Q: The target is a HEAT repeat domain-containing protein from Rhodopirellula sp. SM50.

Target sequence: MFPVFFYFAFVRGEILKTHIQNLVKGDSKARIHALKCIESEGFVASVGNAAQRDERVIPAVVGALVEDKNPEVRSEAQATLVRLGSRTDNRSVFHRVIRDELKLHDEYDASAVNEVLQRIGPDPLEMD

Starting nanobody sequence: EVQLVESGGGLVQAGGSLRLSCVASGIKNRPYVLAWYRQPPGNERDWVATIFSGFTFDADSVKGRFTVSRDNAKNTLYLQMNSLEPEDTATYYCWDQQRDIWGQGTLVTVSS

This is the structural model for those sequences.
Amino acid sequence: MFPVFFYFAFVRGEILKTHIQNLVKGDSKARIHALKCIESEGFVASVGNAAQRDERVIPAVVGALVEDKNPEVRSEAQATLVRLGSRTDNRSVFHRVIRDELKLHDEYDASAVNEVLQRIGPDPLEMD
Amino acid sequence: EVQLVESGGGLVQAGGSLRLSCVASGIKNRPYVLAWYRQPPGNERDWVATIFSGFTFDADSVKGRFTVSRDNAKNTLYLQMNSLEPEDTATYYCWDQQRDIWGQGTLVTVSS
């Protein structure tokens, strides 16, 4: 059980890393495919979320949303962020990681990001 | 009008080291995703390494030997190549993914 568990967790980590790599080095078809895979990492036993398994996931998908010149990639990245955010165990962390990543981008269309944040719900730490 | 210019290539003996540079010019926004590719003589371009958001990815063939980094203040991407092998002989290109812009390349020749 214990060795099988570590192997299974290791294999999922390597597969996720491959999708992140394709998102940052592939052509437009590969980037769209990687986004769909990141969103649907379905062999994780119905728990966990790609964003929670690898700290690079949210930065990579945000980068695709705000920097990719292909509108189809941007649209898929938006859908992926909504799905990851809807499945997160910690919405405050999800908001913070997105905001911290956006500080690294000089110019971007804030409306696309705001739509994602609106669809996943408000940051609980900003309630009052 | 955005241009990428590679430099630092040359002839080096096997086991040696080289550091390549890629300077981005003519831009208002710094590149977010930058990558190194290489084209061995008579072959297609192969991915070498990518950097984004402070994270790096590298091909299995160069893992542990090559290190990609960048200096955002200078809009410069670097590739530190150690333990060079003759199979590393290629023209090395940098690529700005967002703008789909390639440099003209710098030749690296590793002699045995």

A: All structures and effects on binding described here are computed predictions, not laboratory measurements.

Q: With residues numbered sequentially along each chain, what do the binder edits Y32N in CDR1 and Q98K in CDR3 do?

A: Their predicted effect is neutral, and the starting design remains the baseline. One shrinks an aromatic side chain and the other adds positive charge, but neither design has a reliable placement on the target.

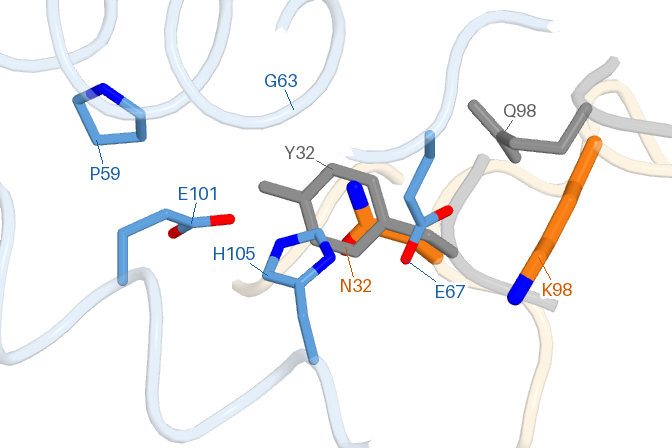
Y32N and Q98K, with old side chains gray, new ones orange, and target Pro59, Gly63, Glu67, Glu101 and His105 blue. Dashes in these pictures mark polar contacts in a single prediction; some don't hold up in repeat predictions, and the text doesn't count them.

Q: What about F57R in CDR2?

A: It is predicted to destabilize the complex and is dropped. A hydrophobic ring becomes a flexible, charged chain, though the binding arrangement is too uncertain to show why that hurts.

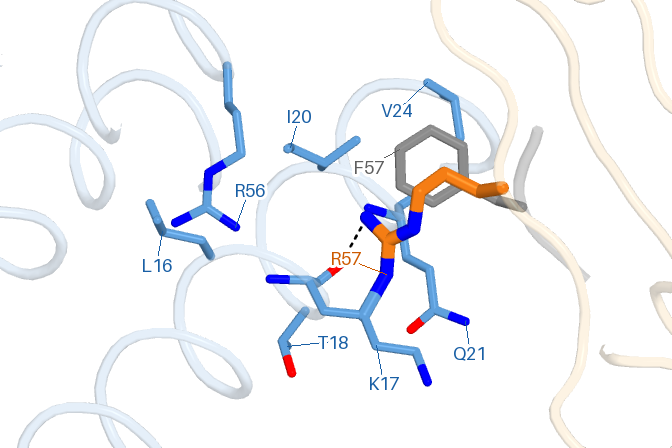
F57R with target residues including Lys17, Ile20, Gln21, Val24 and Arg56.

Q: How does Y32F fare?

A: The predicted effect is negative, so the binder keeps Tyr32. Only the hydroxyl is removed, and there are no dependable contacts to explain the cost.

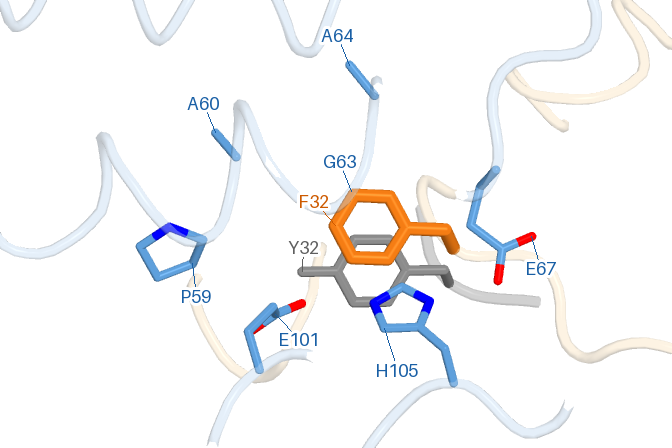
Y32F with target residues including Ala60, Gly63, Ala64 and Glu101.

Q: And F55Y together with D58E, both in CDR2?

A: The pair is predicted to destabilize the complex and is set aside. It adds a hydroxyl and lengthens an acid, but the interface is still undefined and neither edit can be singled out.

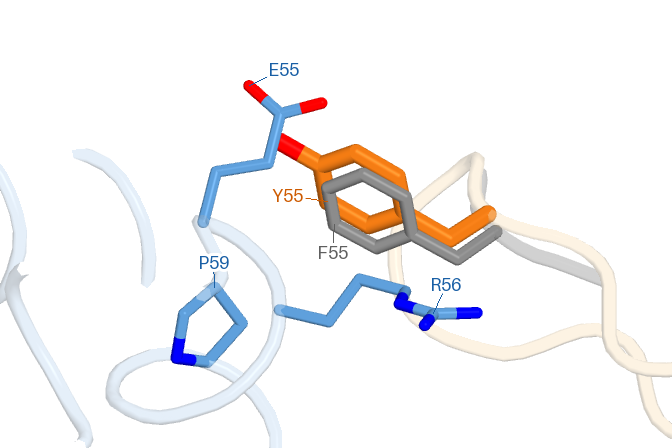
F55Y with target Glu55, Arg56 and Pro59.

Q: What happens with F52K in CDR2?

A: This variant has a negative predicted effect, and the baseline stands. Lysine replaces a flat, nonpolar surface with a charge, and the binder's position remains unclear.

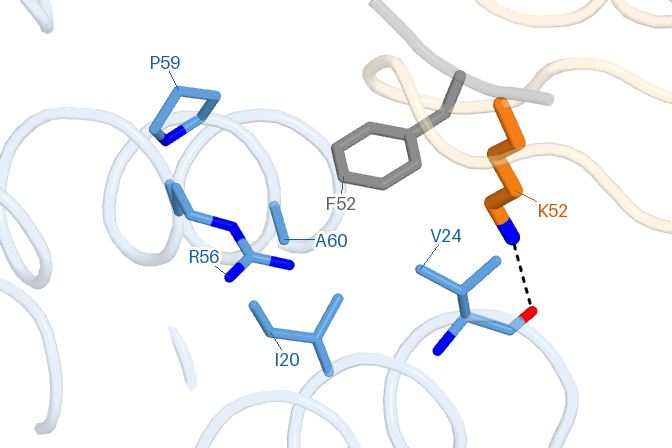
F52K with target Ile20, Val24, Arg56, Pro59 and Ala60.

Q: What does Q97E do in CDR3?

A: It is predicted to destabilize the complex, so the binder keeps Gln97. An amide becomes an acid of similar shape, but neither design docks consistently enough to suggest a cause.

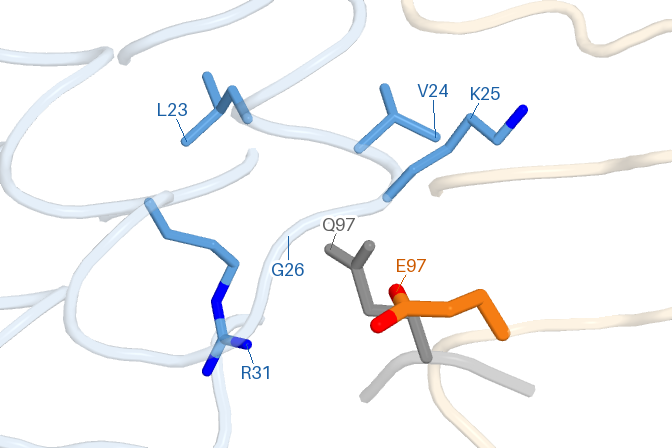
Q97E with target Leu23, Val24, Lys25, Gly26 and Arg31.

Q: How about G54R in CDR2?

A: It is predicted to stabilize the complex greatly and becomes the baseline. The binder now takes a well-defined position, with its Arg54 forming a salt bridge to target Glu55. That pairing need not be the cause, since replacing glycine also restricts the backbone and may help organize the loop.

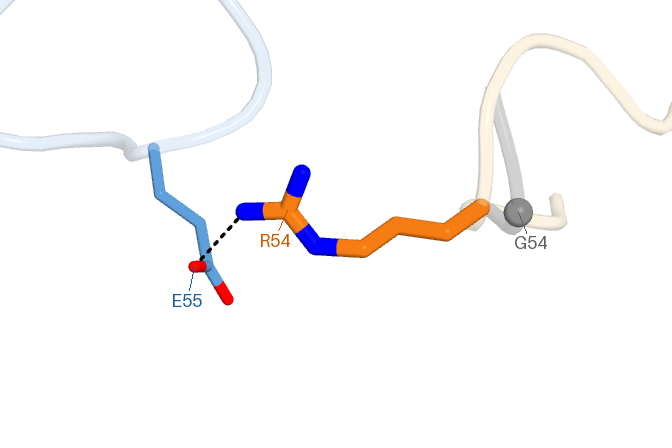
G54R with target Glu55.

Q: What if that position changes again, with R54N?

A: Predicted stability is about unchanged, and the baseline keeps Arg54. Asparagine gives up the salt bridge to target Glu55 and only grazes target Leu104. This suggests that replacing glycine matters more than the charge pair.

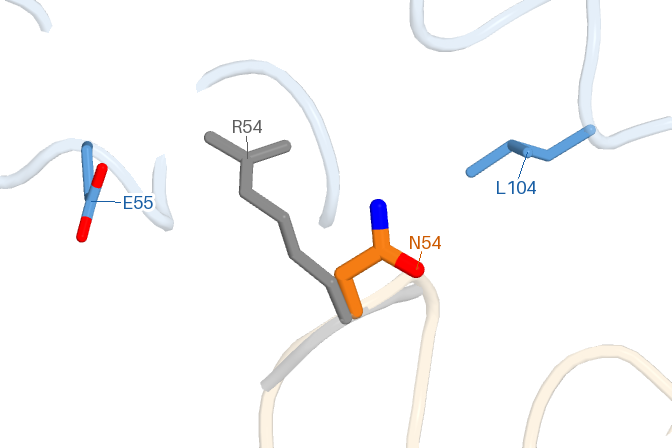
R54N with target Glu55 and Leu104.

Q: What is the effect of F55P?

A: The predicted effect is strongly negative, and the edit is discarded. Binder Phe55 lies against target Glu55, Arg56 and Pro59, whereas the proline variant has no settled placement. Proline cannot supply the same broad surface, and its constrained backbone may also distort CDR2.

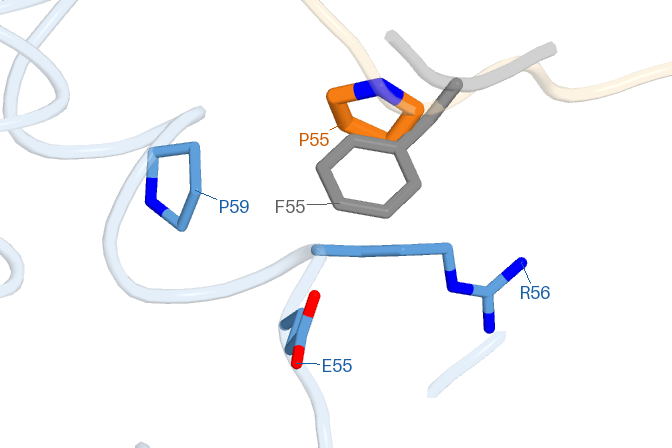
F55P with target Glu55, Arg56 and Pro59.

Q: How does F52K behave on the current baseline?

A: It is predicted to destabilize the complex severely, so the binder keeps Phe52. The ring rests on target Val24, Arg56 and Ala60, and with lysine the defined binding arrangement disappears. A positive charge probably suits neither the nonpolar side chains nor the arginine.

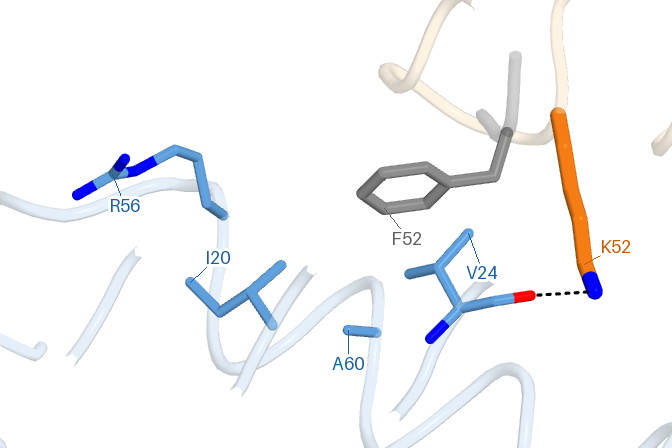
F52K with target Ile20, Val24, Arg56 and Ala60.

Q: And the neighboring S53R?

A: The predicted effect is large and negative, leaving the baseline as it is. Binder Ser53 hydrogen-bonds to target Glu101. Arginine makes a salt bridge there and reaches target Leu104, while target Pro59 trades contact with binder Phe55 for Phe52. The longer chain may unsettle the surrounding fit, outweighing an attractive charge pair.

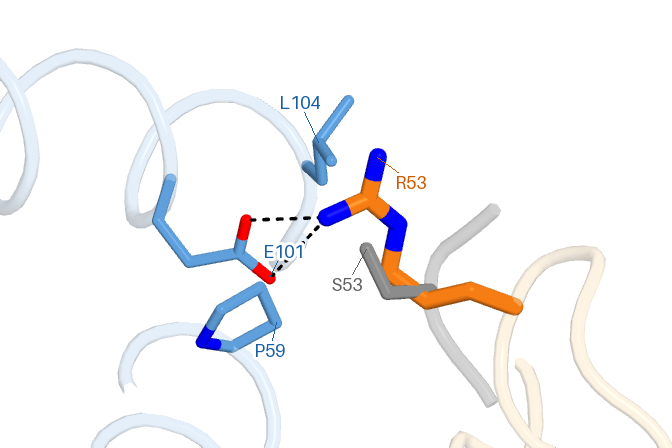
S53R with target Pro59, Glu101 and Leu104.

Q: What does Q98K do by itself?

A: It is predicted to stabilize the complex and joins the baseline. Binder Gln98 only skims target Glu67 and Lys69, whereas lysine lies against Glu67 and forms a salt bridge with it. Binder Tyr32 also gains packing against target Glu101. The complementary charge plausibly helps here, although the earlier pairing with Y32N shows no benefit on the starting design.

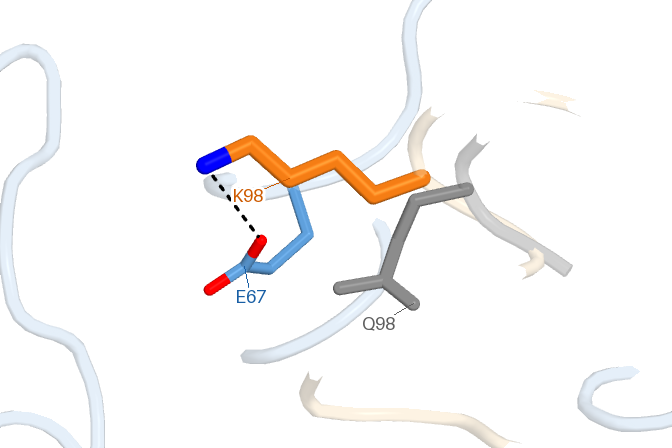
Q98K with target Glu67.

Q: What about S53K?

A: This variant is predicted to destabilize the complex sharply and is dropped. The serine that hydrogen-bonds to target Glu101 is gone, and the binder can no longer be placed reliably. With arginine also faring badly, the site seems to lack room for a long, positive side chain.

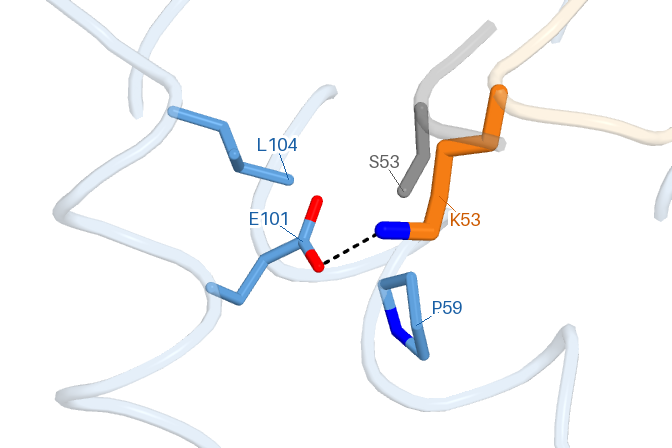
S53K with target Pro59, Glu101 and Leu104.

Q: How do R30T in CDR1 and D58S in CDR2 fare together?

A: They have essentially no predicted effect, and neither is kept. Threonine loses the salt bridge and backbone hydrogen bond between binder Arg30 and target Asp106, while binder position 58 just brushes target Gln21 either way. Binder Lys98 also loses its salt bridge, and binder Thr50 gains a hydrogen bond to the backbone of target Val24. These contacts do not readily explain the even result.

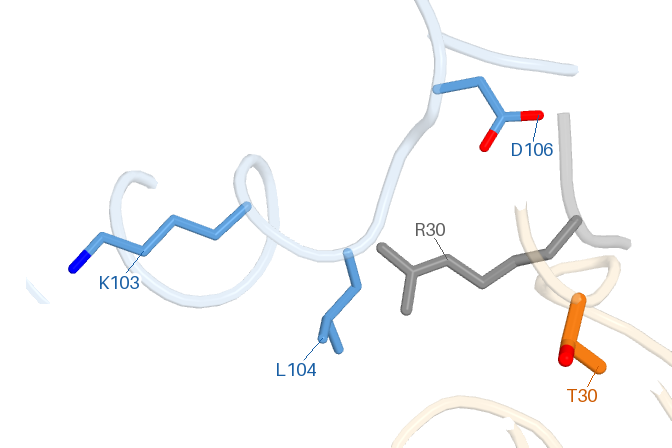
R30T with target Lys103, Leu104 and Asp106.

Q: What comes of R99Y in CDR3?

A: The predicted effect is positive, making this variant the baseline. Both side chains have only marginal contact with target Lys69, but binder Arg30 gains a hydrogen bond to the backbone of target Lys103. Removing a positive charge near Lys69 may ease repulsion, though the local contacts offer little explanation.

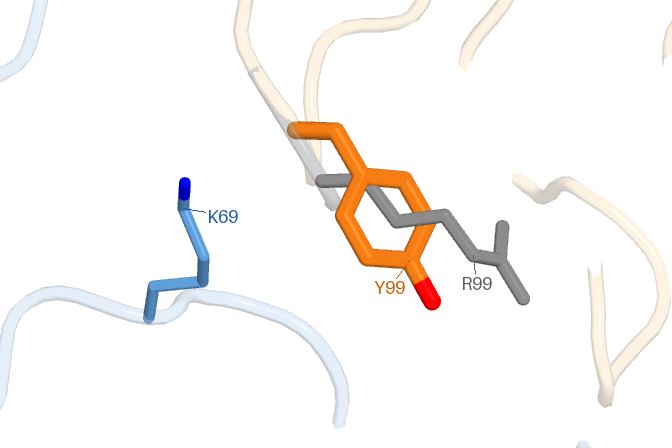
R99Y with target Lys69.

Q: And K28L in CDR1 combined with F52S?

A: Together they are predicted to destabilize the complex greatly, and both are discarded. Leucine loses the salt bridge from binder Lys28 to target Glu107, and neighboring Asn29 and Arg30 lose hydrogen bonds to the target. Binder Phe52 covers target Val24, Arg56, Pro59 and Ala60, whereas serine scarcely reaches Val24. A need for the ring would agree with F52K, but either edit could contribute.

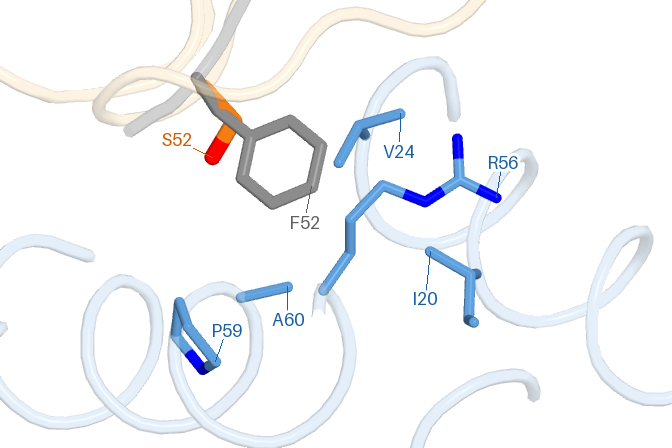
F52S with target Ile20, Val24, Arg56, Pro59 and Ala60.

Q: What happens with V33I in CDR1 plus F57D?

A: Their predicted effect is negative, so the baseline holds. Binder position 33 meets target Val24 with either side chain. Binder Phe57 spans target Lys17, Ile20, Gln21, Val24 and Arg56, while aspartate keeps only Gln21 and Arg56, adding a hydrogen bond and a salt bridge respectively. Binder Asn29 and Tyr32 also lose hydrogen bonds. The new polar contacts may not replace the broad nonpolar packing, consistent with F57R, though the two edits are not separated.

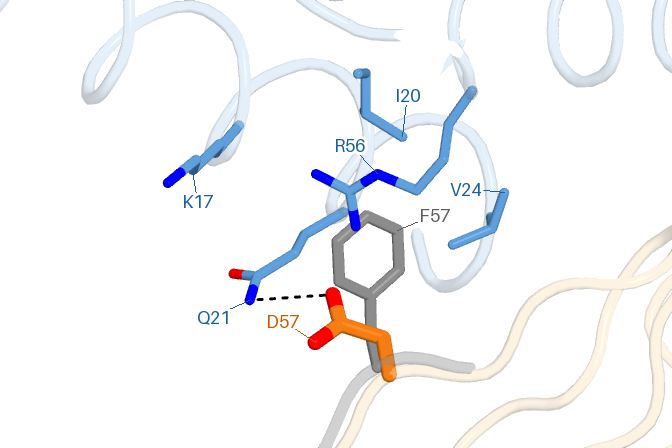
F57D with target Lys17, Ile20, Gln21, Val24 and Arg56.

Q: What about T50V with R54K, both in CDR2?

A: The pair is predicted to stabilize the complex and is carried into the baseline. Valine sits against target Val24 as threonine does, while lysine gives up the salt bridge to target Glu55 and finds no lasting partner. Binder Tyr32 and Gln97 gain hydrogen bonds to the backbones of target Ala64 and Val24 respectively, as others from binder Asn29 and Tyr32 disappear. A methyl in place of a hydroxyl may suit the nonpolar Val24 better, but neither edit can take the credit alone.

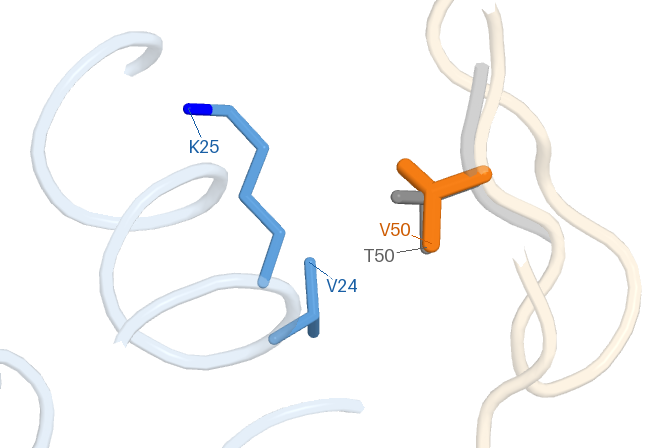
T50V with target Val24 and Lys25.

Q: Which design is best overall?

A: It carries T50V, G54K, Q98K and R99Y relative to the start, and is predicted to form a far more stable complex with a well-defined interface.

Its sequence is: EVQLVESGGGLVQAGGSLRLSCVASGIKNRPYVLAWYRQPPGNERDWVAVIFSKFTFDADSVKGRFTVSRDNAKNTLYLQMNSLEPEDTATYYCWDQKYDIWGQGTLVTVSS

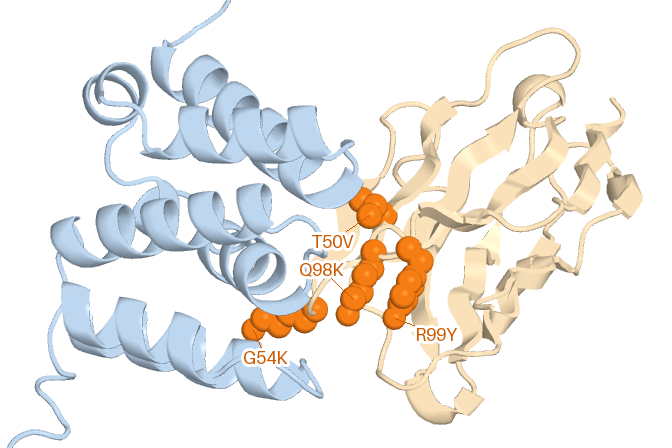
The whole final complex, with the target pale blue, the binder pale orange and side chains that differ from the start as orange spheres.

Q: What does this target want from a binder?

A: The predictions favor an aromatic CDR2 surface against the target's helices. Binder Phe52 and Phe57 share target Val24 and Arg56, Phe55 covers target Pro59, and binder Val33 and Val50 add nonpolar contact around Val24. They also favor a small hydrogen-bonding residue at binder position 53, facing target Glu101, and an alternative to glycine at 54, where charge seems optional.

Around that core, the modelled binder does better with Lys98 beside target Glu67 and with tyrosine instead of arginine at 99. Its Tyr32 and Gln97 hydrogen-bond to the target backbone, and its Trp47 and Trp95 rest on target Lys25. Binder Lys28 and Arg30 pair with target Glu107 and Asp106, though Arg30 appears replaceable.

The predictions disfavor charged replacements for Phe52 or Phe57, proline at 55, and long, positive side chains at 53. Preserving the aromatic packing and the fit of CDR2 appears more dependable than adding salt bridges.